The target is the bacterial electron transfer flavoprotein subunit beta: MKIAVCIKQVPDSETRIKMSGPTTELDQTGFTRVLNPYDAYAVEEAVKIKEAGGDVEIVAVTIGPETVKETLKKDCLAVGCDRALLIDDPALQGADEAAIATVLAAVLQKDSFDLILCGIKSIDDDSGQVGIMVAEKLGLPHVSTITHLELGDGTLTAHREIEGGKEIVTASLPALLTCQKGLNEPRLPSLPNIMKANMKPIETMTCADLGLEVPAAKTKIKMYHPPAARGACKLVENDDPAAAARELARLLNEEAKVI

The starting binder is a nanobody, numbered sequentially along its chain: QVQLQESGGGLVQAGGSLRLSCAVSGITFSELLLYWYRQAPGKQRELVAIIDPSGETGYADSAKGRFTISRDNTKNTVYLQMDNLKPEDTAVYYCNAYRDRRDYWGQGTQVTVSS

Modelled complex:
């Protein structure tokens, strides 16, 4: 069995935004980037499937710069993923969800995956459509917002969260699932697994390596507006770290769209 | 506000010893996974040693038997004792702290081993 886990690195909700010099420059000295919290449920579920037995390979997949390799090592490989695929292409900076889904689908088509796991959304302003778009591009059945998963012989049964209760869904493999909070309890990596993760392969590719035309040139943010004491500060000062990081990512994304 | 400050680097002859220190502030030190990395010119950053909150340690093959990582939770400091140094140990050494999927990096300290 081969499982793909699609992950994203996002700004930490506890990162304070500073502006340096003119308002056209963002002070990045305080930025910490983390695994998107919803993707941690996807990673853990794949590892639980592998631990339940059988011949299971888990491949972590992400788009980002080389600095994402530490997140892949510590949050994916050290948790139990077997290898990773990194798409590092500068032309993908500022890419929209449709472009991201196209690239992810192309990566996933290079191999035969029985199961694809994603977080339900990104806390940095992902509308939760990337996983669904990937499933559509691959012609796969998908089940969103799962809180429980059972695998059978060539089939799955999932519970999904809906308003007022839960829904029980069956689907054929291969399939794509989006993972909700409460599916599992994401583990911390053990020291032996951290040491082993350094020996696990990370393959780096570009859009050209996938046979894709590169999207338009990177988006430049024309002007950063530092948080005002009233508006943006209220949003960033949210006591819920996940909510604050989501709002920060939305603000950065909206400014990029102006360009 | 989390800050990592490395010290104790410098020039040493082959076969010599150095002790690196990394002082950590702005975060609960006792809960951290603590790492030493190094990066030689033109090479990728590589893991040297790790110590977990319980005091268990791990070493890269290049460091085993020569390097010792330790932590002092009363001083919020992680150490790397480097013995029997070789010219190939020449690199910038970085302290890293990890908790809850967050990485915090120091600025690095240069270690130069002359032949």

All structures and outcomes here are computed rather than measured, so real binding may differ.

What does Asp52Glu, in the binder's CDR2 loop, do? It is predicted to impair binding. Asp52 rests against the target's Leu191, and the longer glutamate keeps that contact while adding a hydrogen bond to the leucine's backbone. These contacts don't explain the loss. The starting design remains the template, the best design so far and the base for the next swap.

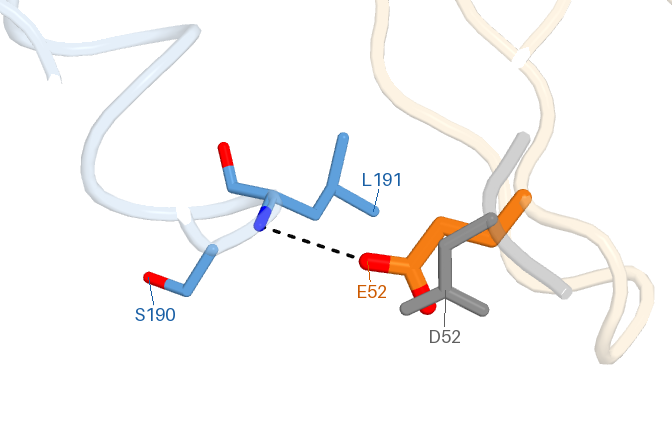
Asp52Glu beside the target's Ser190 and Leu191, with the old side chain in gray, the new one in orange and target residues in blue. These views use one predicted model apiece and draw its polar contacts as dashes; the description keeps to bonds found in a majority of the models.

How does Asn96His in CDR3 fare? The result is a large predicted loss. Asn96 hydrogen-bonds to the target's Lys74, and with histidine in its place the binder cannot be reliably positioned. The ring may be too bulky for a spot that suits a small amide.

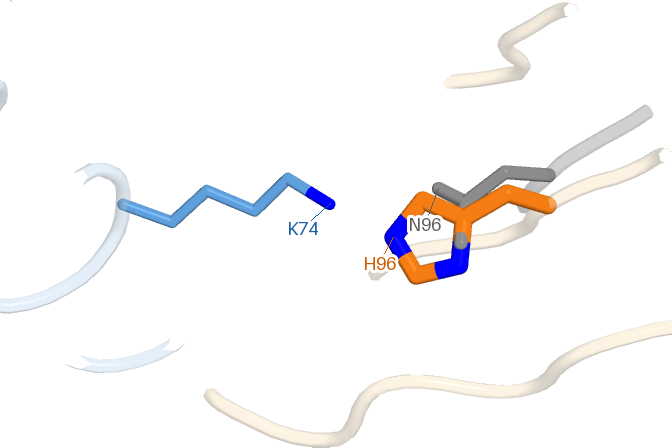
Asn96His, shown with the target's Lys74.

What happens when Glu56Arg in CDR2 is paired with Asp103Gln in CDR3? Together they are predicted to improve binding, and both enter the template. Binder position 56 only grazes the target's Leu191 with either side chain. At 103, a salt bridge to the target's Lys74 becomes a hydrogen bond, and the glutamine also reaches the target's Glu70, lying against it and bonding to its backbone. A longer, neutral side chain plausibly suits this patch of mixed charges, though neither swap is tested alone.

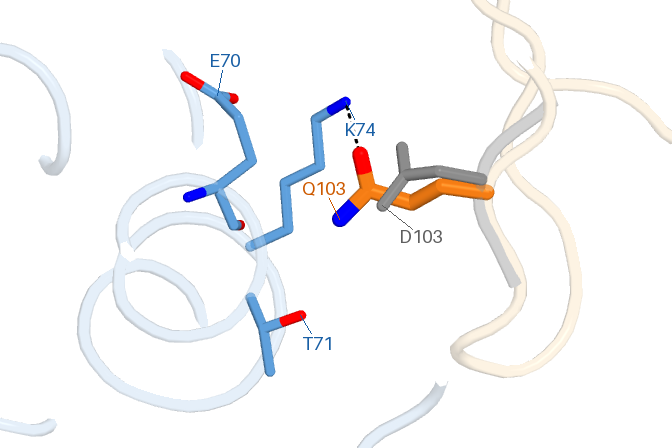
Asp103Gln among the target's Glu70, Thr71 and Lys74.

What about Tyr35Lys in CDR1? It is predicted to impair binding severely. The tyrosine sits against the target's Lys74 and Ile194, whereas the lysine variant yields no trustworthy model of the complex. Losing the ring and placing a positive charge near a target lysine could both contribute.

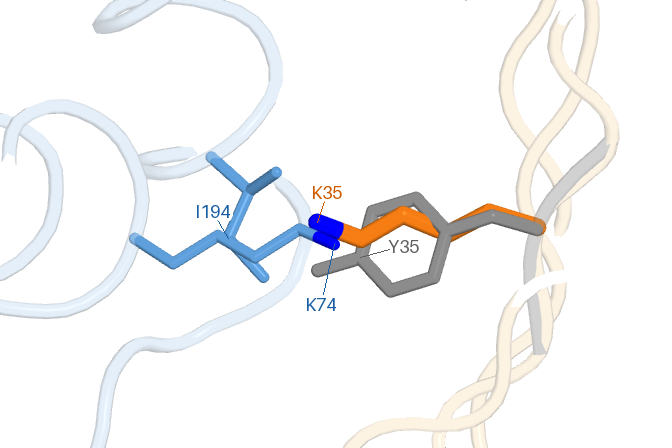
Tyr35Lys laid onto the earlier design's pose, with the target's Lys74 and Ile194.

How do the CDR3 swaps Tyr98Phe and Arg101Gln work together? They bring a large predicted loss. Without its hydroxyl, residue 98 cannot hydrogen-bond to the target's Asp75, and here it also loses touch with the target's Pro189. Gln101 still meets the target's Leu35 and Asp75, but not Ala40. Elsewhere, the binder's Leu33 gains contact with the target's Leu188, while its Leu47 leaves the target's Asn198 and its Gln103 and Trp105 give up interactions with the target's Glu70. A poorer match to Asp75 may be responsible, but the blame cannot be divided between the swaps.

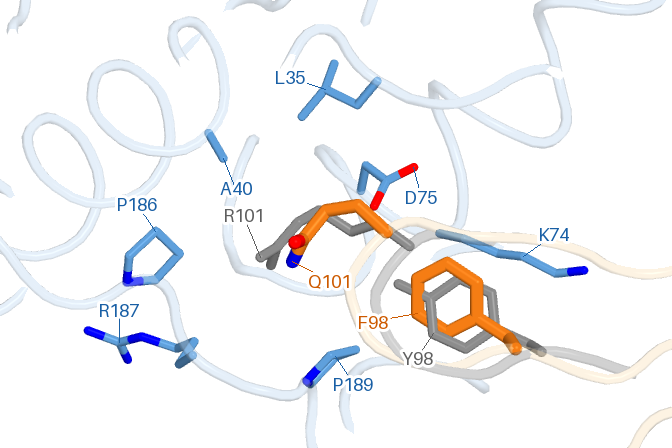
Tyr98Phe and Arg101Gln, with target residues including Leu35, Ala40, Asp75 and Pro189.

Does Gly58Pro in CDR2 help or hurt? The prediction is a loss. Glycine only brushes the target's Leu191 and Met195, and proline presses against both. However, the binder's Ile50, Tyr98 and Arg101 lose their packing against the target's Ile194, Asp75 and Leu35, respectively. The rigid ring may improve the local fit at the price of shifting the rest of the interface.

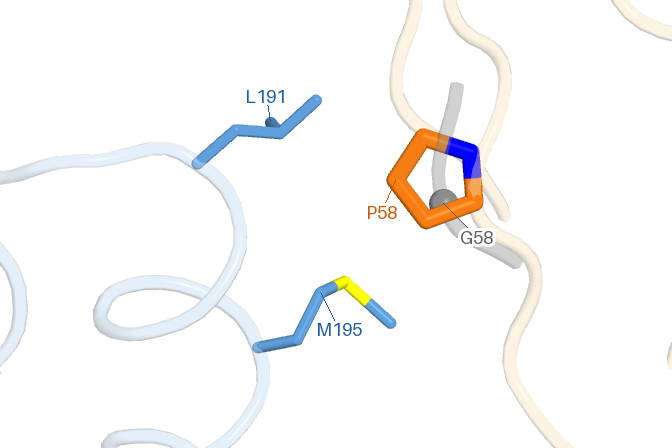
Gly58Pro next to the target's Leu191 and Met195.

What is the effect of Arg101Pro in CDR3? Predicted binding falls sharply. Arg101 lies along the target's Leu35, Ala40 and Asp75, while the proline variant has no dependable placement. Proline removes the long, charged side chain and the backbone NH, and it may also force the loop into an unsuitable shape.

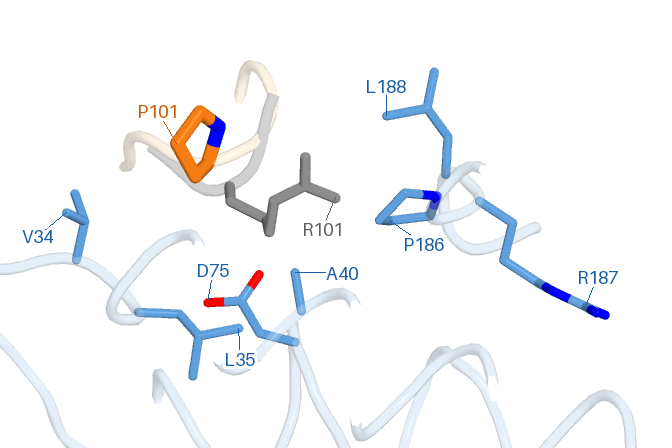
Arg101Pro, with target residues including Leu35, Ala40 and Asp75.

What if Tyr98Phe is combined with Arg101Ser? This round gives a large predicted loss. Phe98 keeps the ring's contacts with the target's Lys74, Asp75 and Pro189 but lacks the hydrogen bond to Asp75. Ser101 bonds to that aspartate and pairs its backbone with the target's Leu35, yet the arginine's packing disappears. The binder's Asp52 also leaves the target's Leu191. The new hydrogen bonds apparently cannot replace what the swaps jointly remove.

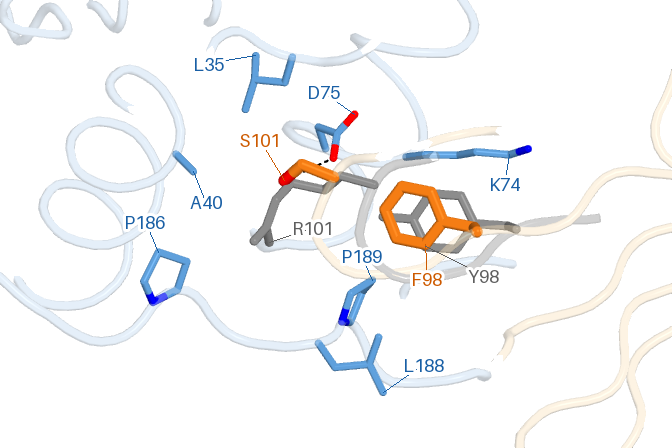
Tyr98Phe and Arg101Ser, with target residues including Leu35, Lys74, Asp75 and Pro189.

How does Arg101Gly do on its own? It is predicted to impair binding. Glycine makes a backbone hydrogen bond with the target's Leu35 but has no side chain to lay against Leu35, Ala40 and Asp75, and the binder's Asp52 again parts from the target's Leu191. The loss is milder than in the rounds containing Tyr98Phe. That hints at a role for the tyrosine hydroxyl, although those variants also differ at position 101.

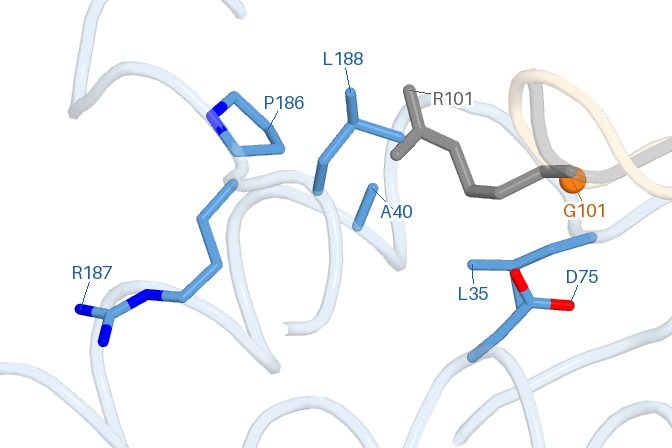
Arg101Gly, with target residues including Leu35, Ala40 and Asp75.

Where does Tyr35Arg in CDR1 lead? It leads to a large predicted loss. As with lysine, the ring that lay against the target's Lys74 and Ile194 is gone and the bound arrangement becomes uncertain. Both results suggest that a flexible, positive side chain is a poor substitute for an aromatic one here.

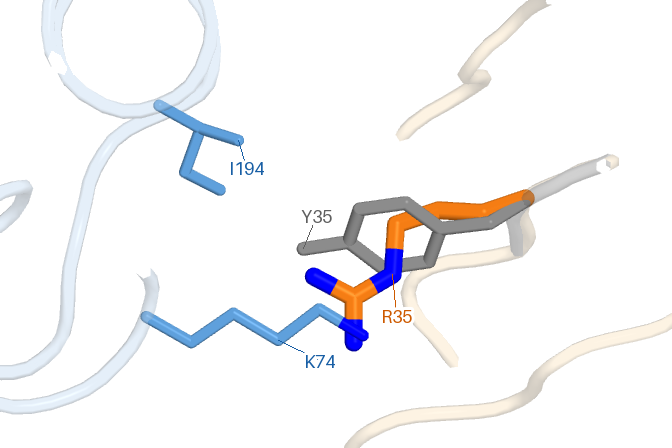
Tyr35Arg laid onto the earlier design's pose, with the target's Lys74 and Ile194.

What comes of Tyr104Ser in CDR3? It earns a predicted gain and joins the template. The tyrosine leans on the target's Thr32, whereas serine hydrogen-bonds to it. Neighboring binder residues engage further too: Arg101 and Gln103 form backbone-to-backbone hydrogen bonds with the target's Leu35 and Arg33, respectively, and Arg102 now touches the target's Thr32. The smaller side chain probably lets CDR3 settle alongside this target strand.

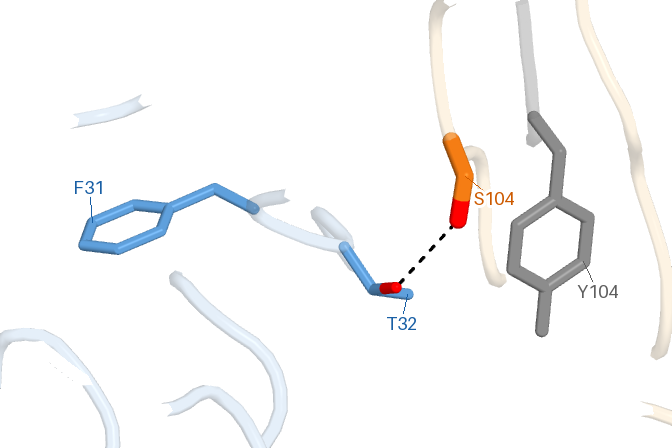
Tyr104Ser beside the target's Phe31 and Thr32.

How does the template respond to Tyr35Phe in CDR1? The swap is predicted to improve binding and is carried forward. Phenylalanine preserves the contacts with the target's Lys74 and Ile194. The binder's Ile50 takes over from its Leu47 against the target's Met195, while its Gln103 drops a hydrogen bond to the target's Thr71. These changes don't clearly explain the gain, but alongside the lysine and arginine results they suggest that the site favors a nonpolar ring and has no need for the hydroxyl.

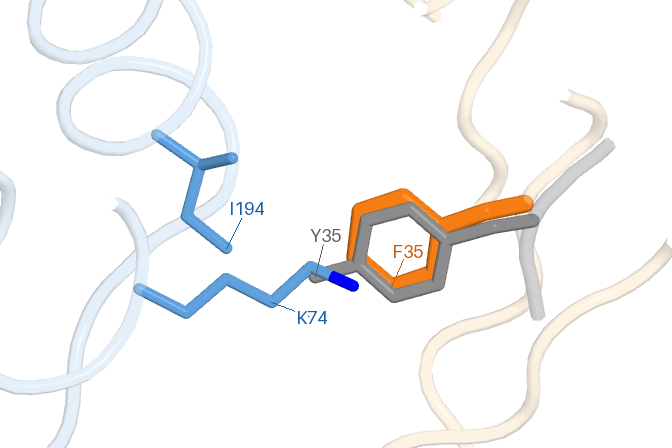
Tyr35Phe with the target's Lys74 and Ile194.

What does Arg102His do in CDR3? Predicted binding is about the same, so the template keeps arginine. Histidine gives up the salt bridge to the target's Asp12 but still touches that residue, along with the target's Thr32 and Val34. Covering this surface may matter more than pairing the charges.

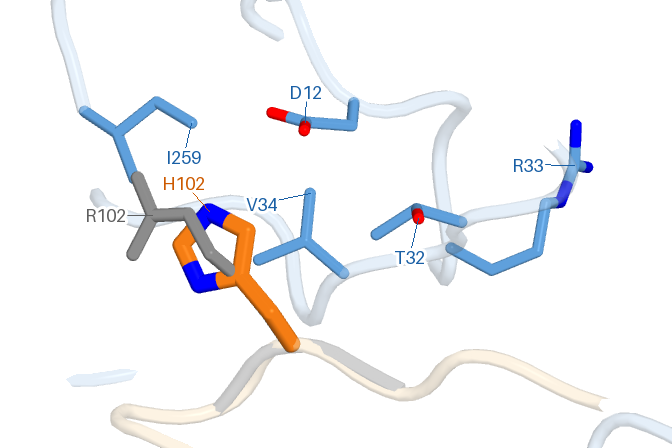
Arg102His, with target residues including Asp12, Thr32 and Val34.

How does Asp100His in CDR3 turn out? It leaves predicted binding essentially unchanged and is not kept. Aspartate scarcely reaches the target's Leu188, while histidine rests against it. The added contact seems to offer little net benefit.

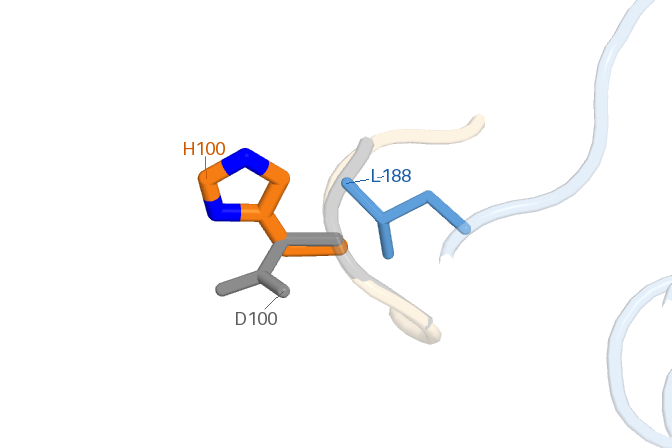
Asp100His near the target's Leu188.

The best design overall carries Tyr35Phe, Glu56Arg, Asp103Gln and Tyr104Ser. It shows a large predicted gain over the start, and its interface is modelled with confidence.

Its sequence is: QVQLQESGGGLVQAGGSLRLSCAVSGITFSELLLFWYRQAPGKQRELVAIIDPSGRTGYADSAKGRFTISRDNTKNTVYLQMDNLKPEDTAVYYCNAYRDRRQSWGQGTQVTVSS

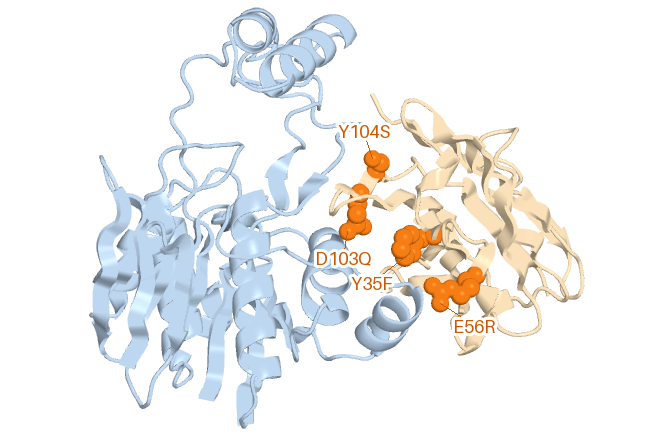
The whole final complex, with the target in pale blue, the binder in pale orange and the side chains that differ from the start as orange spheres.

Against this target, the predictions favor a binder that surrounds the helical patch of Glu70, Lys74 and Asp75 with rings and neutral hydrogen-bonding groups. On the binder, that means phenylalanine at 35, tyrosines at 37 and 98, a small amide at 96 and tryptophan at 105. Glutamine fits at 103, though its gain is seen only together with Arg56. The binder's hydrophobic Ile50 covers the target's Leu191, Ile194 and Met195.

They also favor a CDR3 that runs along the target from Thr32 to Leu35, with a long arginine at binder position 101 and a small polar residue at 104. Positions 100 and 102 tolerate histidine. The swaps to avoid are positive side chains at 35, glutamate at 52, histidine at 96, proline at 58 or 101, and shorter residues at 101, especially together with loss of the Tyr98 hydroxyl.